The target was a DUF1905 domain-containing protein from the Bacteroidota/Chlorobiota group.

Target sequence: MATPTGSHRFTAPILRQDYGMKQHYAPIPTDLANDYLAHGIRRIVVTMNGRDVRRAIQSSKDGDRFILLGIPLLREIRAGFGDMVEIIMRPDPEPDLVDLGEEFTAVLELDDEAAERFYAMTPGRQRSLALYVTSAKRTETRIARALELAEKIRTRTLYGDRKKEG

Starting minibinder: MSVYEQFAKAVGKEKLKKMTPSEVIDALLNKIPAGALKNGPDETFTEDEKLEFFDALLEHYEDIKEDGDDMTIEEYLAEMMDMFVGQ

The two are predicted to dock like this:
Amino acid sequence: MATPTGSHRFTAPILRQDYGMKQHYAPIPTDLANDYLAHGIRRIVVTMNGRDVRRAIQSSKDGDRFILLGIPLLREIRAGFGDMVEIIMRPDPEPDLVDLGEEFTAVLELDDEAAERFYAMTPGRQRSLALYVTSAKRTETRIARALELAEKIRTRTLYGDRKKEG
Amino acid sequence: MSVYEQFAKAVGKEKLKKMTPSEVIDALLNKIPAGALKNGPDETFTEDEKLEFFDALLEHYEDIKEDGDDMTIEEYLAEMMDMFVGQ
Repeated sequence: MATPTGSHRFTAPILRQDYGMKQHYAPIPTDLANDYLAHGIRRIVVTMNGRDVRRAIQSSKDGDRFILLGIPLLREIRAGFGDMVEIIMRPDPEPDLVDLGEEFTAVLELDDEAAERFYAMTPGRQRSLALYVTSAKRTETRIARALELAEKIRTRTLYGDRKKEG
Repeated sequence: MSVYEQFAKAVGKEKLKKMTPSEVIDALLNKIPAGALKNGPDETFTEDEKLEFFDALLEHYEDIKEDGDDMTIEEYLAEMMDMFVGQ
């Protein structure tokens, strides 16, 4: 019948895990999240205090559904543990799109073999590797890291590549 | 021995197997000084940047698992430390 296509609004407390990194999260109403997941929609766009971010619906072993709220996002929305936040949630129209940044995108456009191997990875793997490039403050560093990463992908010399055959 | 392998040896493989990804990343965060994490030539992370970085590592790893990827937390962190430490 109906695939979720519109925005869904709810209010949630910002909670915090009591173990490990003590990540912050916001619970999603169970029926809403289960409806998304039943339609194969795991990646969503959420709006909080005027900020749009892309997240995955996370699940606990008990079936609780939530989204993770990273430190930079909490600063942008000026909210913290114990606050109530209004969340507007909708399906991500491009769930596999990965933001590689200008520099890594350009490097991959010039290295077909690296690009072929990179884009064959899962979106999550792509996001993780792209962090090496996008986290650098200076353009020169981002370019250097993009070139280094592309070479390692092309030559299969990432740490993970070197260890799989041993 | 890689940075992650040294960490894993110090904690113990059997103990690591019992820890959640969040607990492993928290333990690693407490072992890696911000000055070991490179942010460019002659630049290293601040303490705030280190915390944000390890928070991001956990979030990204959770996304990897939600995508159905079979990469383990150990493989993930070993690769991340190889890229970021000692550049």

All structures and binding changes here were predicted by computation, and none was measured.

The first mutant combined S22E, N39L and H60L in the binder and was predicted to leave binding about the same. Glu22 kept the packing on the target's Tyr19 but lost serine's hydrogen bond to the Met21 backbone. Leu39 settled against target Lys137, and Leu60 touched Arg127 in place of Leu131. The starting design remained the current lead.

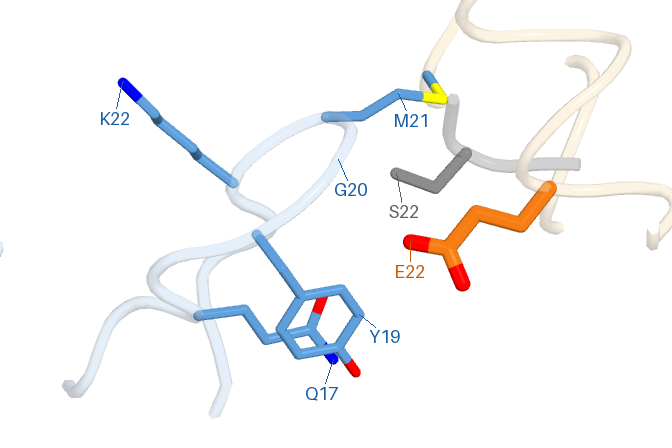
S22E near target Tyr19, Gly20 and Met21, with the old side chain gray, the new one orange and target residues blue. Here and below, any dashes link polar atoms that lie close in one sampled model; the text goes by what most predictions agree on, which may be fewer bonds.

Together, G40Y, E52Q and L58F were predicted to weaken binding and were dropped. Tyr40 added packing on the target's Thr141 and Arg145, plus a hydrogen bond to the latter, while Phe58 kept leucine's partners. Neutral Gln52, however, lost the salt bridge to target Arg75 and the packing on Ile71. That may have been costly, although binder Asp48 picked up Arg75 and no mutation was tested alone.

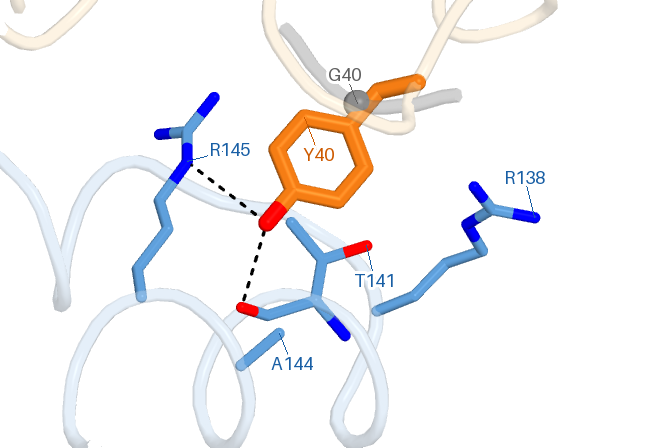
G40Y beside target Thr141 and Arg145.

D67G was predicted to be tolerated, and the lead stayed unchanged. Glycine gave up the aspartate's salt bridge to target Arg127 and its hydrogen bond to the Gly124 backbone. These bonds at the end of the binder's fourth helix apparently contributed little overall.

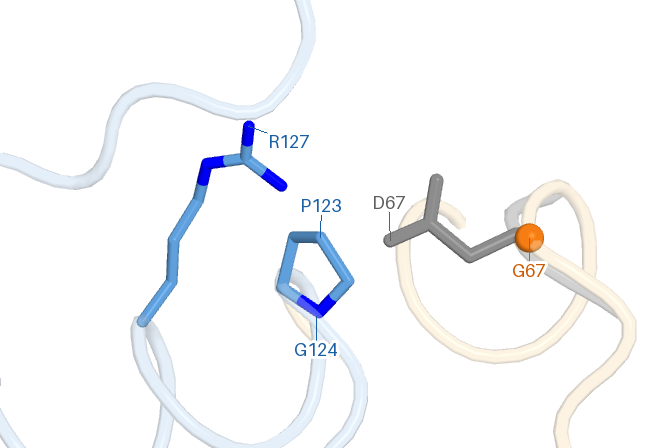
D67G near target Gly124 and Arg127.

M83Y, in the fifth helix, ranked level with the lead and was not kept. Like methionine, tyrosine packed on the target's Leu129 and Tyr132, and it also reached Leu149. This hydrophobic patch seemed to have room for a ring without rewarding it.

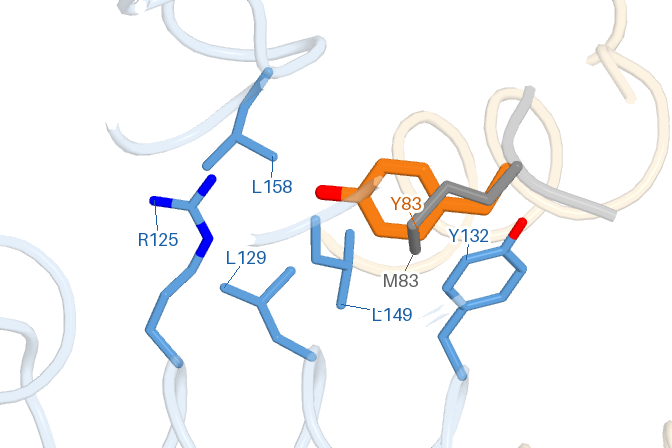
M83Y among target Leu129, Tyr132 and Leu149.

The predicted effect of L16M, S22A and D82E was neutral, so they were set aside. Binder position 16 stayed clear of the target, and Glu82 preserved the packing on target Tyr159 and the salt bridge to Arg162. Ala22 lost serine's contacts, but binder Asp26 took over hydrogen bonding to the target's Met21 backbone, perhaps compensating.

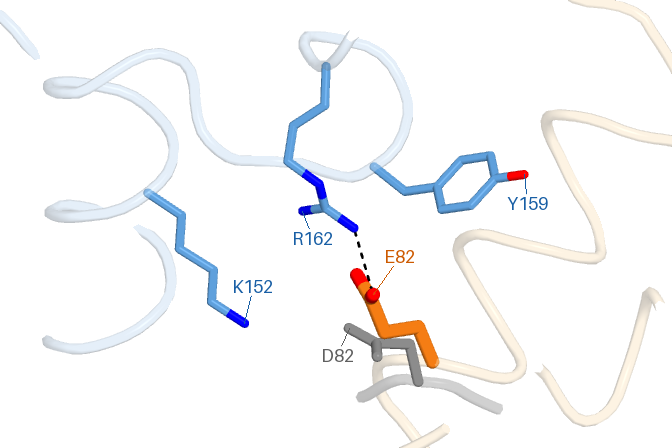
D82E with target Tyr159 and Arg162.

A mutant carrying I25Y, D26I and E62H was predicted to impair binding and was discarded. Tyr25 left the target's Met21 for Gln23, Ile26 only grazed Gly20, and His62 moved from Leu68 to Gln58. Binder Ser22 also let go of Tyr19 and Met21. A looser hold by the third helix on this target loop was a plausible cause, though the mutations were not separated.

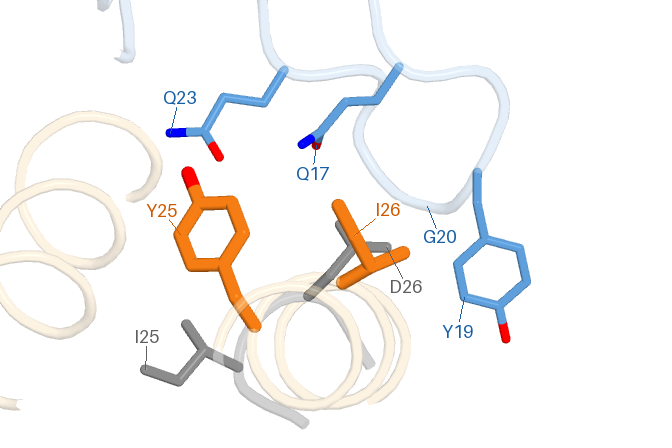
D26I and I25Y near target Tyr19, Gly20 and Gln23, with the old binder laid onto the new pose.

E43Q made no appreciable difference to predicted binding and was not adopted. Removing the charge from this binder loop residue reduced a salt bridge with target Arg138 to a glancing contact, suggesting that the pair was dispensable.

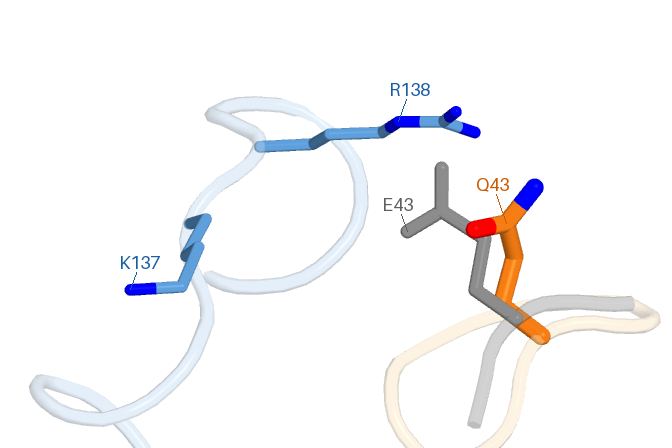
E43Q beside target Lys137 and Arg138.

E66N was predicted to strengthen binding, and this mutant became the current lead. Glutamate had packed on the target's Arg42 and formed a salt bridge with it. Asparagine kept the packing, hydrogen bonded to Arg42 through its own backbone and added a hydrogen bond to target Gln58. The shorter, neutral side chain may have fitted this polar spot better than the charged one.

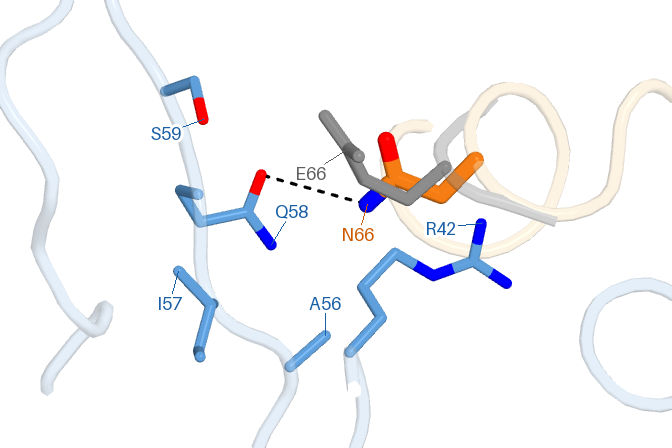
E66N with target Arg42 and Gln58.

E75D ranked about the same as the new lead and was not retained. The binder's Glu75 had no steady partner, whereas aspartate packed and formed a salt bridge with target Lys163. Such a pair may barely repay the cost of displacing water and ordering a flexible lysine.

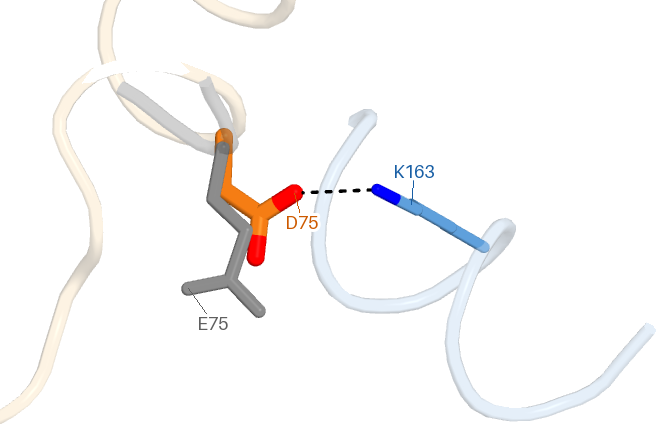
E75D next to target Lys163.

With L58M, predicted binding hardly moved, and the lead was kept. Methionine lay on the target's Met21 and Gln23 just as leucine had, so either hydrophobic side chain seemed adequate.

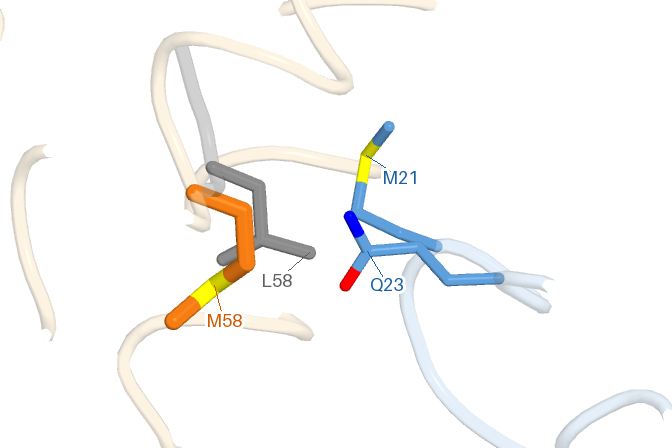
L58M against target Met21 and Gln23.

N39S was predicted to be tolerated but was not carried forward. Both asparagine and serine in this binder loop only brushed the target around Lys137 and Arg145. Elsewhere, binder Asn66 lost its hydrogen bond to target Gln58, which suggested that this bond alone did not explain the earlier gain.

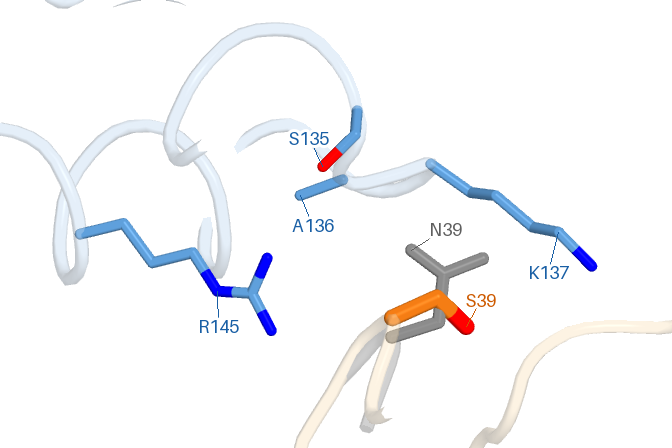
N39S near target Ala136, Lys137 and Arg145.

The combination of N30M, A56D and A78E was predicted to improve binding and became the current lead. Where Asn30 had made no lasting contact, methionine packed on the target's Gly20 and Met21. Asp56 rested on Leu131, which alanine had hardly reached, and Glu78 added a hydrogen bond to its packing on Tyr159. Binder Glu23 also gained a salt bridge to target Lys61, while Ser22 lost its contacts. Fuller coverage of these surfaces probably helped, but no single mutation could be credited.

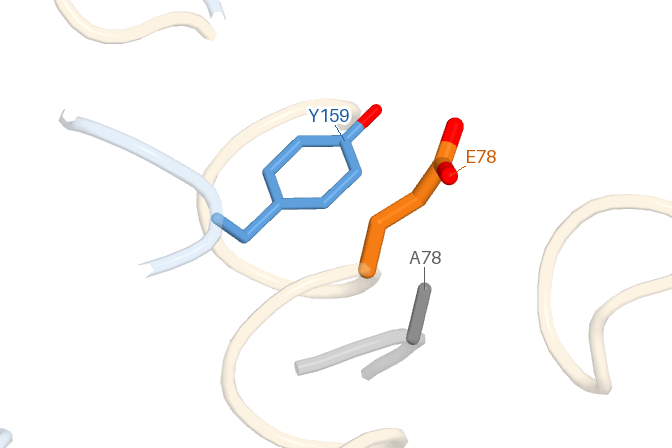
A78E beside target Tyr159.

The predicted effect of E79M was negligible, leaving the lead in place. Methionine still packed on target Tyr159 but lost the salt bridge to Arg125 and the hydrogen bond to the Gly160 backbone. Binder Asp69 paired with Arg125 instead, possibly covering the loss.

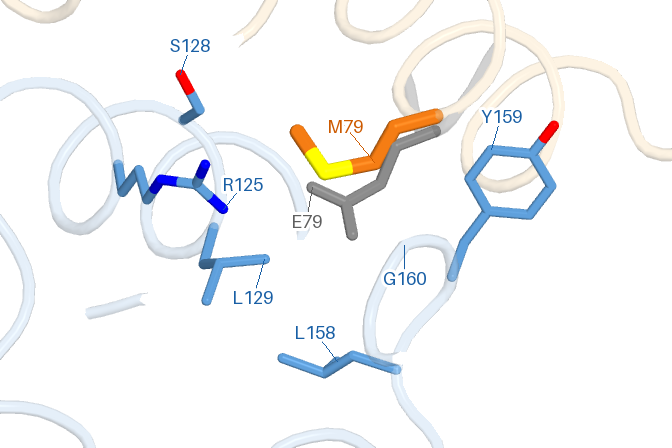
E79M among target Arg125, Tyr159 and Gly160.

L29N, L51F and E78T together were predicted to be severely damaging and were rejected. Both leucines had packed on the target's Met21, and Leu51 had also hydrogen bonded to Gln23 through its backbone. Neither polar Asn29 nor bulky Phe51 held any steady contact. Thr78 still touched target Tyr159 but lost the hydrogen bond, and binder Glu23, Asp26 and Met30 lost contacts too. Disrupted packing around Met21 was a likely cause, though blame could not be divided among the mutations.

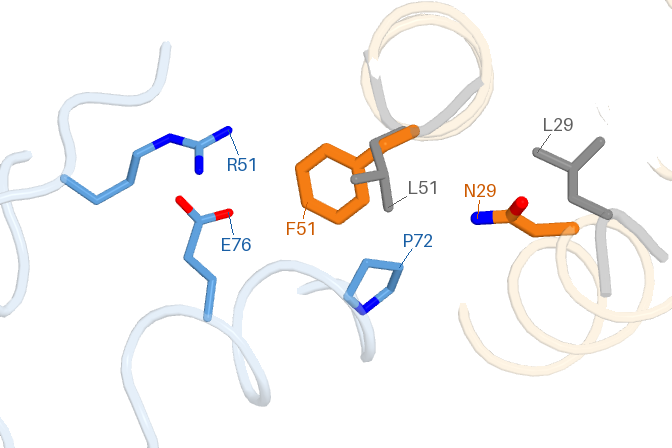
L51F and L29N with target Arg51, Pro72 and Glu76, the old binder laid onto the new pose.

The mutant with D48P, H60M and D63E ranked far worse and was also rejected. Pro48 lost aspartate's packing on target Ile71 and its salt bridge to Arg75. Met60 kept Arg127 and Ser128 but no longer reached Leu131. Asp63 had bridged the target's Arg42, Arg43 and Arg127, whereas the longer glutamate paired only with Arg127 and touched Gly124. Lost charge pairing, or proline disturbing the fourth helix, might have been responsible, but neither was tested alone.

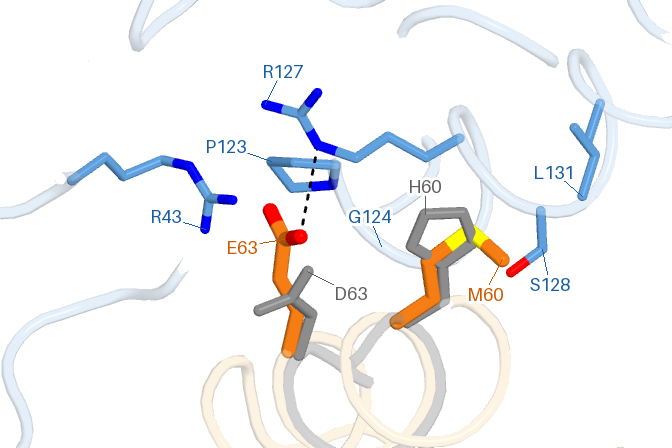
H60M and D63E near target Arg43, Arg127 and Leu131, with the old binder laid onto the new pose.

The best design carried N30M, A56D, E66N and A78E. It ranked far better than the start, and its interface was predicted with confidence.

Final sequence: MSVYEQFAKAVGKEKLKKMTPSEVIDALLMKIPAGALKNGPDETFTEDEKLEFFDDLLEHYEDIKNDGDDMTIEEYLEEMMDMFVGQ

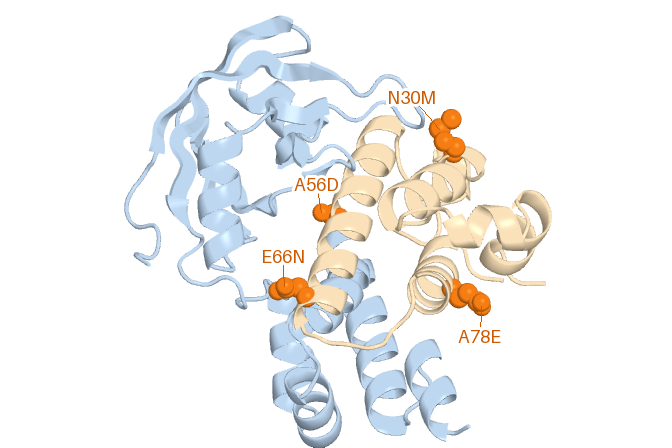
The final complex, with the target pale blue, the binder pale orange and side chains that differ from the start as orange spheres.

Overall, the predictions favored hydrophobic cover for the target's Met21, supplied by binder Leu29, Met30, Leu51 and Phe54. On the other side of the interface, binder Phe53, Met83 and Phe84 covered the patch formed by target Leu129, Leu131 and Tyr132, with Asp56 and His60 also against Leu131. Position 83 accepted either methionine or tyrosine.

The favored design also placed Asp63 among the target's Arg42, Arg43 and Arg127, Asp48 by Arg75, and a hydrogen-bonding Glu78 by Tyr159, although these assignments rested on combined mutations. The clearest single preference was for neutral asparagine over glutamate at binder position 66. Charges at positions 43, 67 and 79 were individually dispensable, and a new salt bridge from position 75 brought no predicted gain. The predictions argued chiefly against combinations that pulled binder residues 25, 26, 29 or 51 off the target's Met21, or that broke up the charge pairs of Asp48 and Asp63.